The target is an Arthrobacter DUF6966 domain-containing protein: MEILSPAAEVSALNIQQPVEEIRDEILSAAAAVRAAARLENDEWRSGVAARIEELFAGVTEAGDLRERAADCLGLYGGMGSFSDVGTELMSDAVSKLRVPLVRARAFEAE

The starting design is a 93-residue minibinder: SEAQRILKQAEEVAEDLPTVAKHSKEKNPRAEEVIEMAYNKARELRESGSRDLRKAQLLLEAAALLYRVEVEDLSDEEKEALLDEALKAVQAA

The two are predicted to dock like this:
């Protein structure tokens, strides 16, 4: 028979990592947008991706994660927005970045 | 020059790819090696002032193939084929 301390294990393994994990997913996805933008000579989106990397670098708090993600999700509007792209490469990269941003905005593990 | 612009483009893409790879999927040591080779070659040619447009285009092609390896949902076989092509391009430059 195995005795577990579920609350302590969940606390140690799951809660301390999720903010940094989501942050790192955002940083990775932003790097992919930057690389795609450089491949296509899209200086504007390359600059936006770099700004997102700056916003999330060093984030360790759930409140900061949520607020900065909310700000970045404002980029995903209609015509003329960050997400209004004409190439499959950029569309894929920008869409993949949105996923961890949405998770970050909805993050509730305080 | 056009070649210098393209070399900088290839160098910058290759420089970003390790960060792209950190959290996207399975680590691929061969991809890391070819990315480093592409980065080093693009930087070497740029720093030497190369105006060879064909070499610049080969390195940009390699960077684009390496980008696909890191971001697309590809089979191991498909990844290896892209890595073979990227390596050929780097070696030809």
């Amino acid at each position: 028979m195995e005795i577990l301390s579920p609350a302590a294990e969940v606390s140690a393994l799951n809660i301390q990592q999720p903010v940094e994990e989501i942050r790192d997913e955002i940083l990775s996805a932003a790097a992919a947008v930057r690389a795609a933008a450089r491949l296509e000579n899209d200086e504007w989106r390359s600059g936006v991706a770099a700004r997102i990397e700056e916003l999330f670098a060093g984030v360790t708090e759930a409140g900061d994660l949520r607020e900065r993600a909310a700000d970045c999700l404002g980029l995903y509007g209609g015509m003329g927005s960050f997400s209004d792209v004409g190439t499959e490469l950029m569309s894929d990269a920008v869409s993949k970045l949105r996923v961890p941003l949405v998770r970050a905005r909805a993050f509730e593990a305080e | 020059s056009e070649a210098q612009r393209i070399l900088k483009q290839a160098e910058e893409v290759a420089e970003d790819l390790p960060t792209v790879a950190k959290h996207s999927k399975e680590k691929n040591p061969r991809a890391e090696e070819v990315i480093e080779m592409a980065y080093n070659k693009a930087r070497e040619l740029r720093e030497s002032g190369s105006r060879d447009l064909r070499k610049a285009q080969l390195l940009l092609e390699a960077a684009a193939l390496l980008y696909r390896v890191e971001v697309e949902d590809l089979s191991d076989e498909e990844k290896e084929a892209l890595l073979d092509e990227a390596l050929k391009a780097v070696q030809a430059a």

The site is mostly helical. The target's Ala31, Ala32, Ala35, Ala36, Leu39 and Leu89 form a nonpolar patch, with Asp24, Glu25 and Ser28 toward one end and Arg38 and Asn41 toward the other. The binder meets it with its first and third helices. All structures and changes in binding here are computed, not measured.

## Mutant 1: Arg5, Glu12, Tyr67

The binder's arginine 5 goes to glutamate, glutamate 12 to arginine and tyrosine 67 to phenylalanine. Arg5 grazes target Asn41, Glu12 salt-bridges target Arg38, and Tyr67 covers the patch, hydrogen-bonding to the target's Ala32 backbone.

The change is predicted to hurt binding badly. Phe67 still covers the patch, but the hydrogen bond and salt bridge disappear. Arg12 may repel target Arg38, though no edit can be singled out.

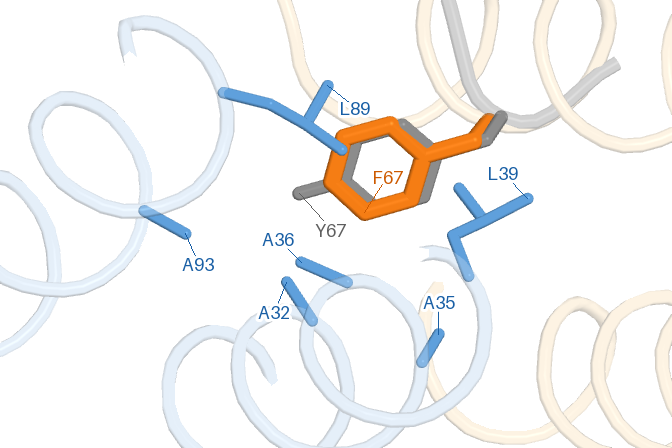
Tyrosine 67 (gray) to phenylalanine (orange), with target residues including Ala32, Leu39 and Leu89 in blue. Only one of the repeated predictions is pictured each time, with dashes for its possible hydrogen bonds; the text follows the consensus of the predictions, so the two can differ.

## Mutant 2: Arg51

Arginine 51 to lysine alters a loop residue with no lasting target contact. Next to the starting design, this mutant is predicted to bind about equally well. Lys51 keeps the charge and stays off the interface. Elsewhere, binder Glu12 loses its salt bridge at no evident cost.

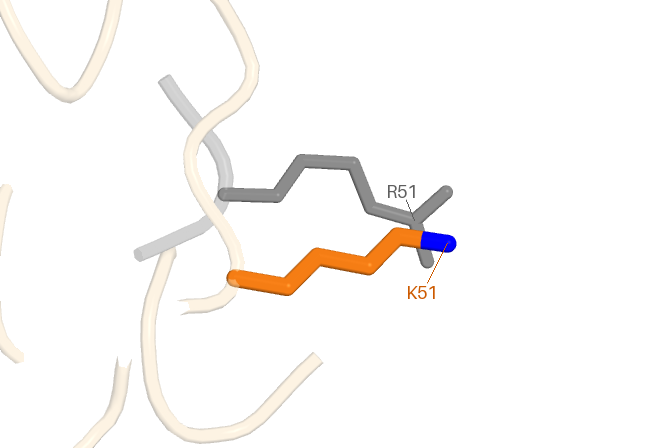
Arginine 51 to lysine, with no target residue nearby.

## Mutant 3: Gln9

Glutamine 9 to asparagine shortens a side chain that hydrogen-bonds to target Asn41 and the backbone of Arg38 and Leu39. The modelled interaction is essentially undisturbed. Asn9 still bonds to Arg38 and Asn41, so the shorter amide seems sufficient.

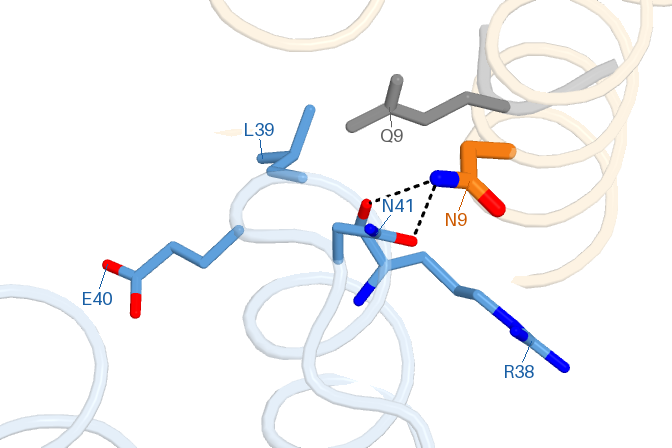
Glutamine 9 to asparagine, beside target Arg38, Leu39 and Asn41.

## Mutant 4: Glu12

Glutamate 12 to glutamine removes the charge paired with target Arg38. The predicted verdict is no real change. Gln12 rests against Arg38 without a salt bridge, suggesting that this pairing is dispensable.

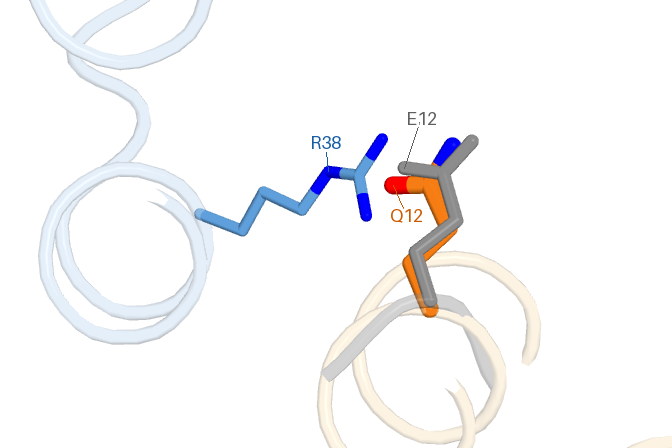
Glutamate 12 to glutamine, beside target Arg38.

## Mutant 5: His23

Histidine 23 to glutamate replaces a ring lying against target Asp24 and Ser28. With this edit, the binder is predicted to bind far less strongly. No reliable bound arrangement emerges, plausibly because the target's Asp24 and Glu25 repel the new negative charge.

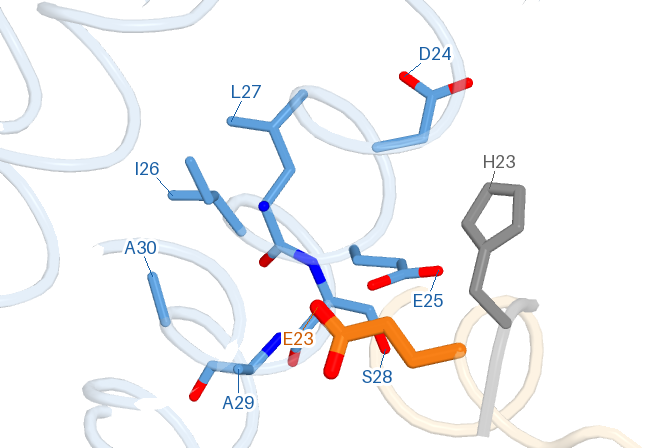
Histidine 23 to glutamate, overlaid on the earlier pose near target Asp24, Glu25 and Ser28.

## Mutant 6: Arg5, Val13, Tyr67

The edits are arginine 5 to lysine, valine 13 to phenylalanine and tyrosine 67 to leucine. Arg5 brushes target Asn41, Val13 meets target Arg38 and Leu39, and Tyr67 spans the patch.

The complex is likely much looser than the starting one, and the prediction cannot place the binder reliably. Phe13 may crowd the interface, or Leu67 may cover too little of it.

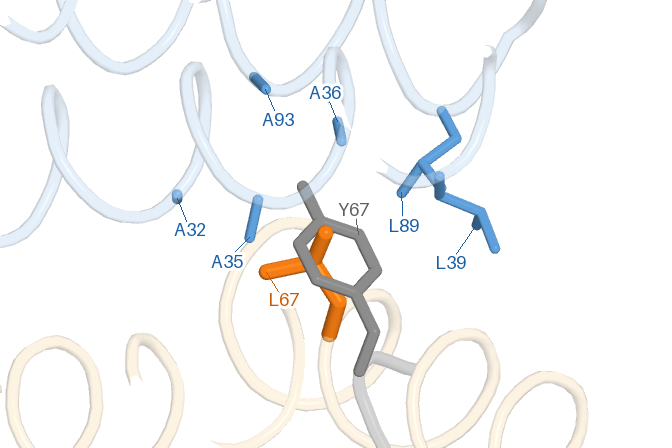
Tyrosine 67 to leucine, with target Ala32, Ala35, Leu39 and Leu89.

## Mutant 7: Gln9, Asp16, Tyr67

Glutamine 9 to asparagine returns, with aspartate 16 to proline and tyrosine 67 to methionine. Gln9 and Tyr67 hydrogen-bond to the target's backbone, while Asp16 skims its Ala31, Arg34, Ala35 and Arg38.

Together they hurt predicted binding severely. The binder shifts, Asn9 loses contact, and Met67 misses target Ala32 and Ala36. Since Asn9 alone is tolerated, suspicion falls on the lost ring or on proline disrupting the first helix.

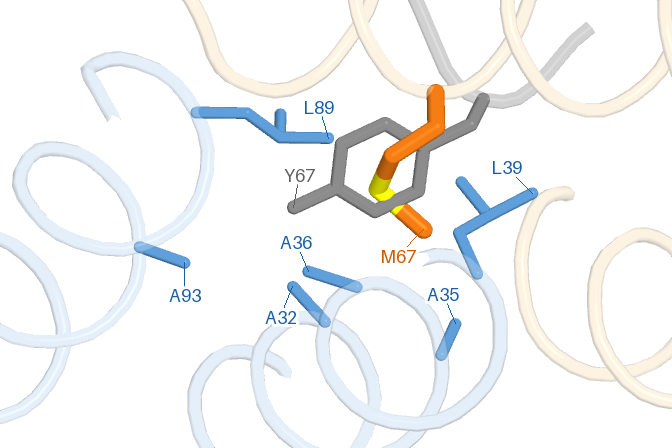
Tyrosine 67 to methionine, with target Ala35, Leu39 and Leu89.

## Mutant 8: Glu70

Glutamate 70 to leucine changes a third-helix residue with no sustained target contact. Compared with the start, still the best design so far, this mutant is predicted to bind better, and the edit is carried forward.

Leu70 does not engage the target either. Binder Asp16 settles against target Ala35 and binder Glu12 loses its salt bridge, but both also happen in neutral mutants, so the contacts leave the gain unexplained.

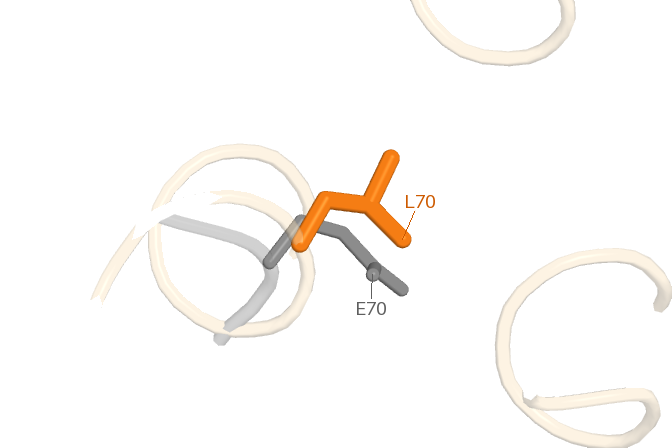
Glutamate 70 to leucine, with no target residue in range.

## Mutant 9: Gln9, Leu17, Ser24

Glutamine 9 goes to lysine, leucine 17 to isoleucine and serine 24 to proline. Gln9 bonds to the backbone of target Arg38 and Leu39; the other two lightly touch target Ala35 and Ser28, respectively.

The computed interaction is badly undermined, leaving no dependable pose. Lys9 may be repelled by target Arg38, or Pro24 may distort the binder's loop.

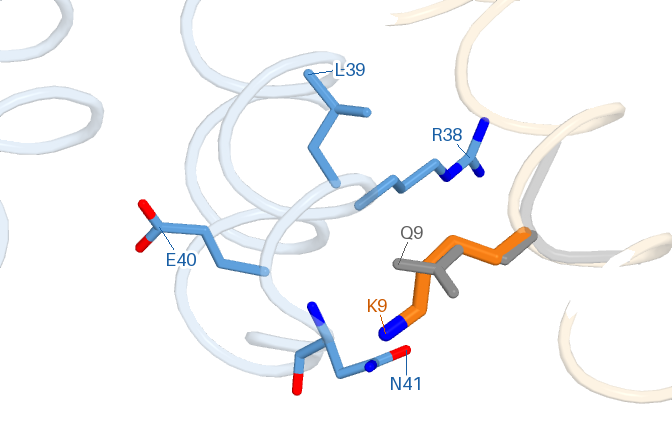
Glutamine 9 to lysine, overlaid on the earlier pose near target Arg38, Leu39 and Asn41.

## Mutant 10: Ala92

Alanine 92 to glutamate adds a charge on the fourth helix, outside the interface. The expected effect on binding is next to none. Glu92 finds no target partner, which probably explains why.

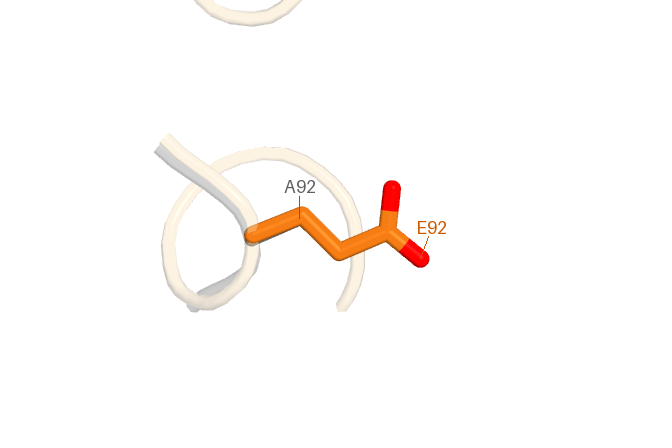
Alanine 92 to glutamate, with no target residue nearby.

## Mutant 11: Leu60

Leucine 60 to phenylalanine enlarges a third-helix residue that just reaches target Leu39. The binder's predicted strength is about unchanged. Phe60 presses against Leu39 while binder Ala64 loses touch with it, perhaps an even trade.

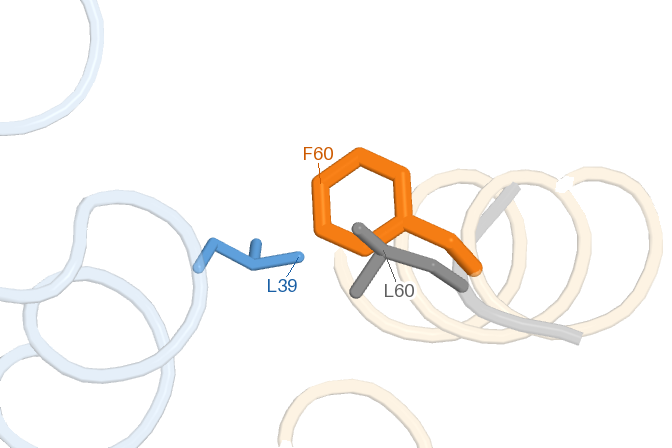
Leucine 60 to phenylalanine, beside target Leu39.

## Mutant 12: Leu59, Val71, Gln91

This mutant combines leucine 59 to isoleucine, valine 71 to alanine and glutamine 91 to glutamate. Only Val71 has a steady target contact, a backbone hydrogen bond to Lys96.

The predicted complex is far looser than with the best design so far. Ala71 keeps that bond and the other two stay off the target, so contacts do not account for the loss. The binder's own packing may suffer.

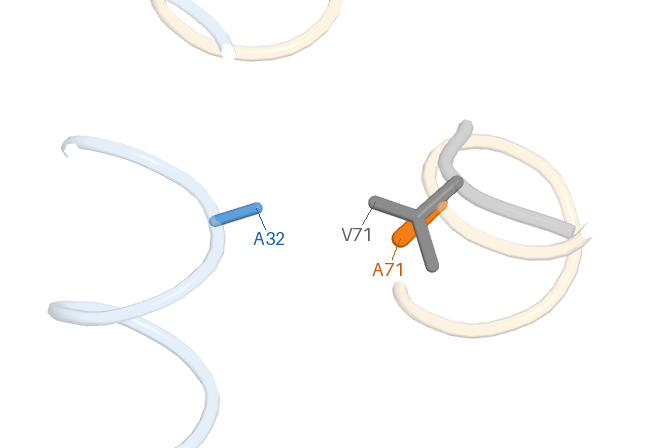
Valine 71 to alanine, near target Ala32.

## Mutant 13: His23

Histidine 23 to aspartate replaces the ring that now lies against target Asp24, Leu27 and Ser28. The change hurts predicted binding greatly. As with glutamate, the binder finds no convincing placement, again suggesting repulsion from this acidic end of the site.

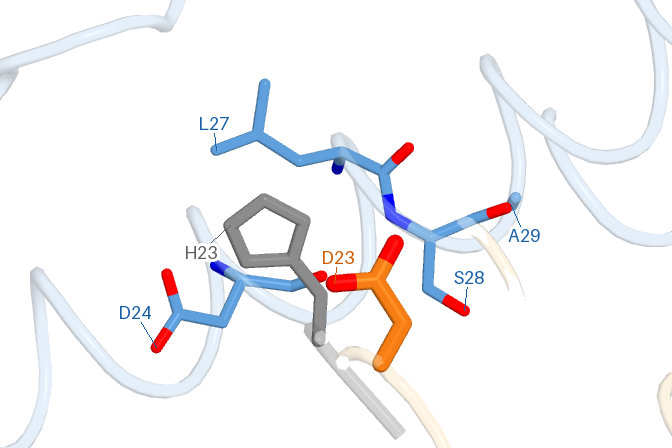
Histidine 23 to aspartate, overlaid on the earlier pose near target Asp24, Leu27 and Ser28.

## Mutant 14: Leu17, Val71, Glu72

Leucine 17 goes to isoleucine, valine 71 to isoleucine and glutamate 72 to leucine. Leu17 grazes target Ala35, and Val71 bonds to target Lys96, which binder Glu72 also brushes.

Next to the best design so far, this mutant is predicted to bind far worse. Leu72 reaches target Leu89, but Ile71 lacks the Lys96 bond and Ile17 loses contact. These losses may outweigh the added nonpolar contact.

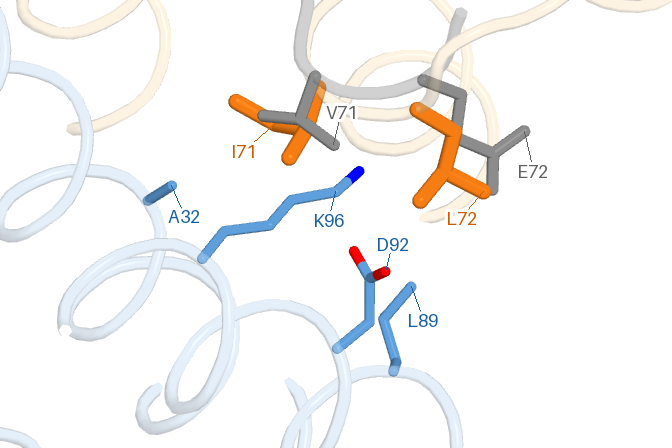
Valine 71 to isoleucine and glutamate 72 to leucine, with target Ala32, Leu89 and Lys96.

## Mutant 15: Thr19, His23, Lys25

The edits are threonine 19 to serine, histidine 23 to phenylalanine and lysine 25 to arginine. Thr19 sits against target Ala31, His23 meets target Asp24, Leu27 and Ser28, and Lys25 salt-bridges target Glu25.

The modelled interaction is reinforced, and all three edits join Leu70. Phe23 keeps histidine's partners, Ser19 and Arg25 make only glancing contacts, and binder Glu12 regains its salt bridge. A larger, less polar ring may fit the target helix better, though the credit cannot be divided.

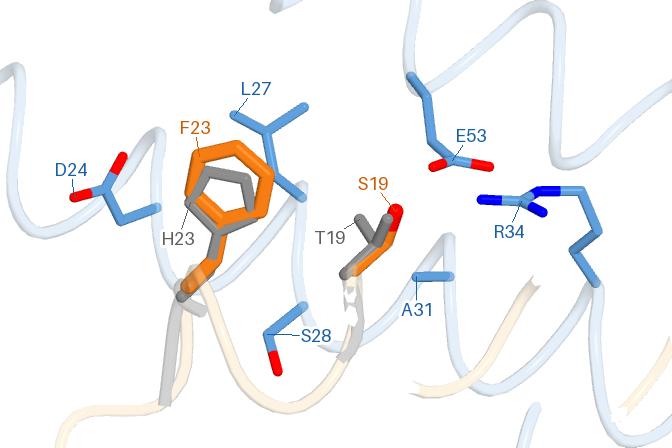
Histidine 23 to phenylalanine and threonine 19 to serine, with target Asp24, Leu27, Ser28 and Ala31.

## Mutant 16: Phe23

Phenylalanine 23 to leucine removes the new ring from target Asp24, Leu27 and Ser28. The predicted verdict is weaker binding. Leu23 touches target Ser28 and Ala29, and binder Val20 loses its backbone hydrogen bond to Ser28. A flat ring seems to matter beyond being nonpolar.

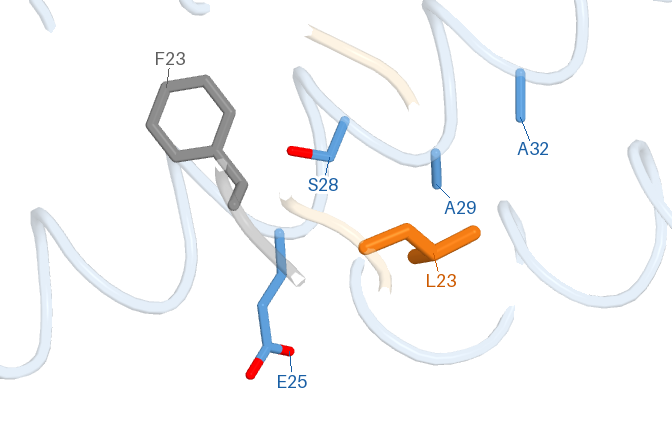
Phenylalanine 23 to leucine, with the old binder overlaid on the new pose near target Ser28 and Ala29.

## Mutant 17: Lys88

Lysine 88 to glutamate reverses a fourth-helix charge that has no target partner. The edited binder is expected to bind with much the same strength, presumably because Glu88 also lies outside the interface.

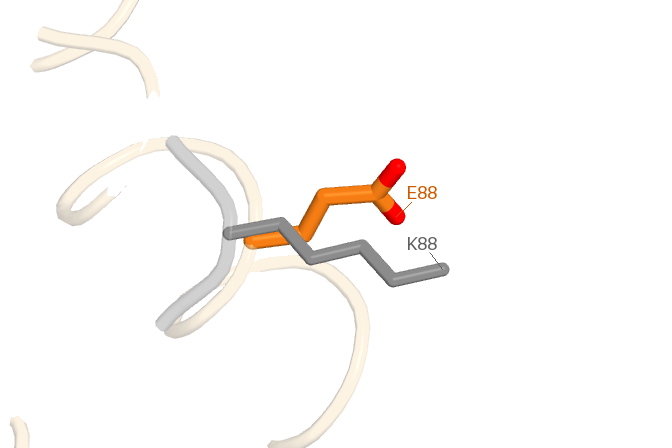
Lysine 88 to glutamate, with no target residue in range.

## What this target wants

The best design overall is mutant 15: SEAQRILKQAEEVAEDLPSVAKFSREKNPRAEEVIEMAYNKARELRESGSRDLRKAQLLLEAAALLYRVLVEDLSDEEKEALLDEALKAVQAA

It carries Ser19, Phe23, Arg25 and Leu70, and is predicted to bind better than the start, with a confidently modelled interface.

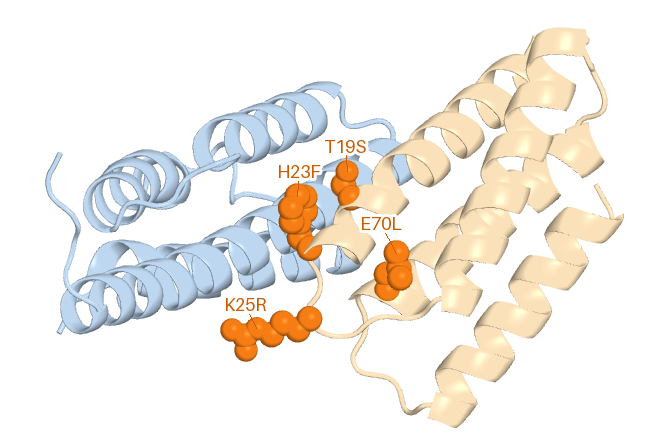
The final complex, with the target pale blue, the binder pale orange and changed side chains as orange spheres.

The predictions favor an aromatic ring at binder position 23, against target Asp24, Leu27 and Ser28. Leucine does worse there, and acids far worse. They also favor keeping Tyr67 over the nonpolar patch, Val13 against target Arg38 and Leu39, and Val71 by target Lys96, although these are only ever replaced alongside other edits.

Either amide serves at binder position 9, bonding to the target's backbone, and position 12 accepts glutamate or glutamine. The final model also has binder Asp16 paired with target Arg34 and Arg38, and the backbone of binder Val20 bonded to target Ser28. Leucine at 70 is favored despite making no steady target contact.

More tentatively, the combined edits argue against positive charges facing target Arg38, and against proline within or just after the binder's first helix.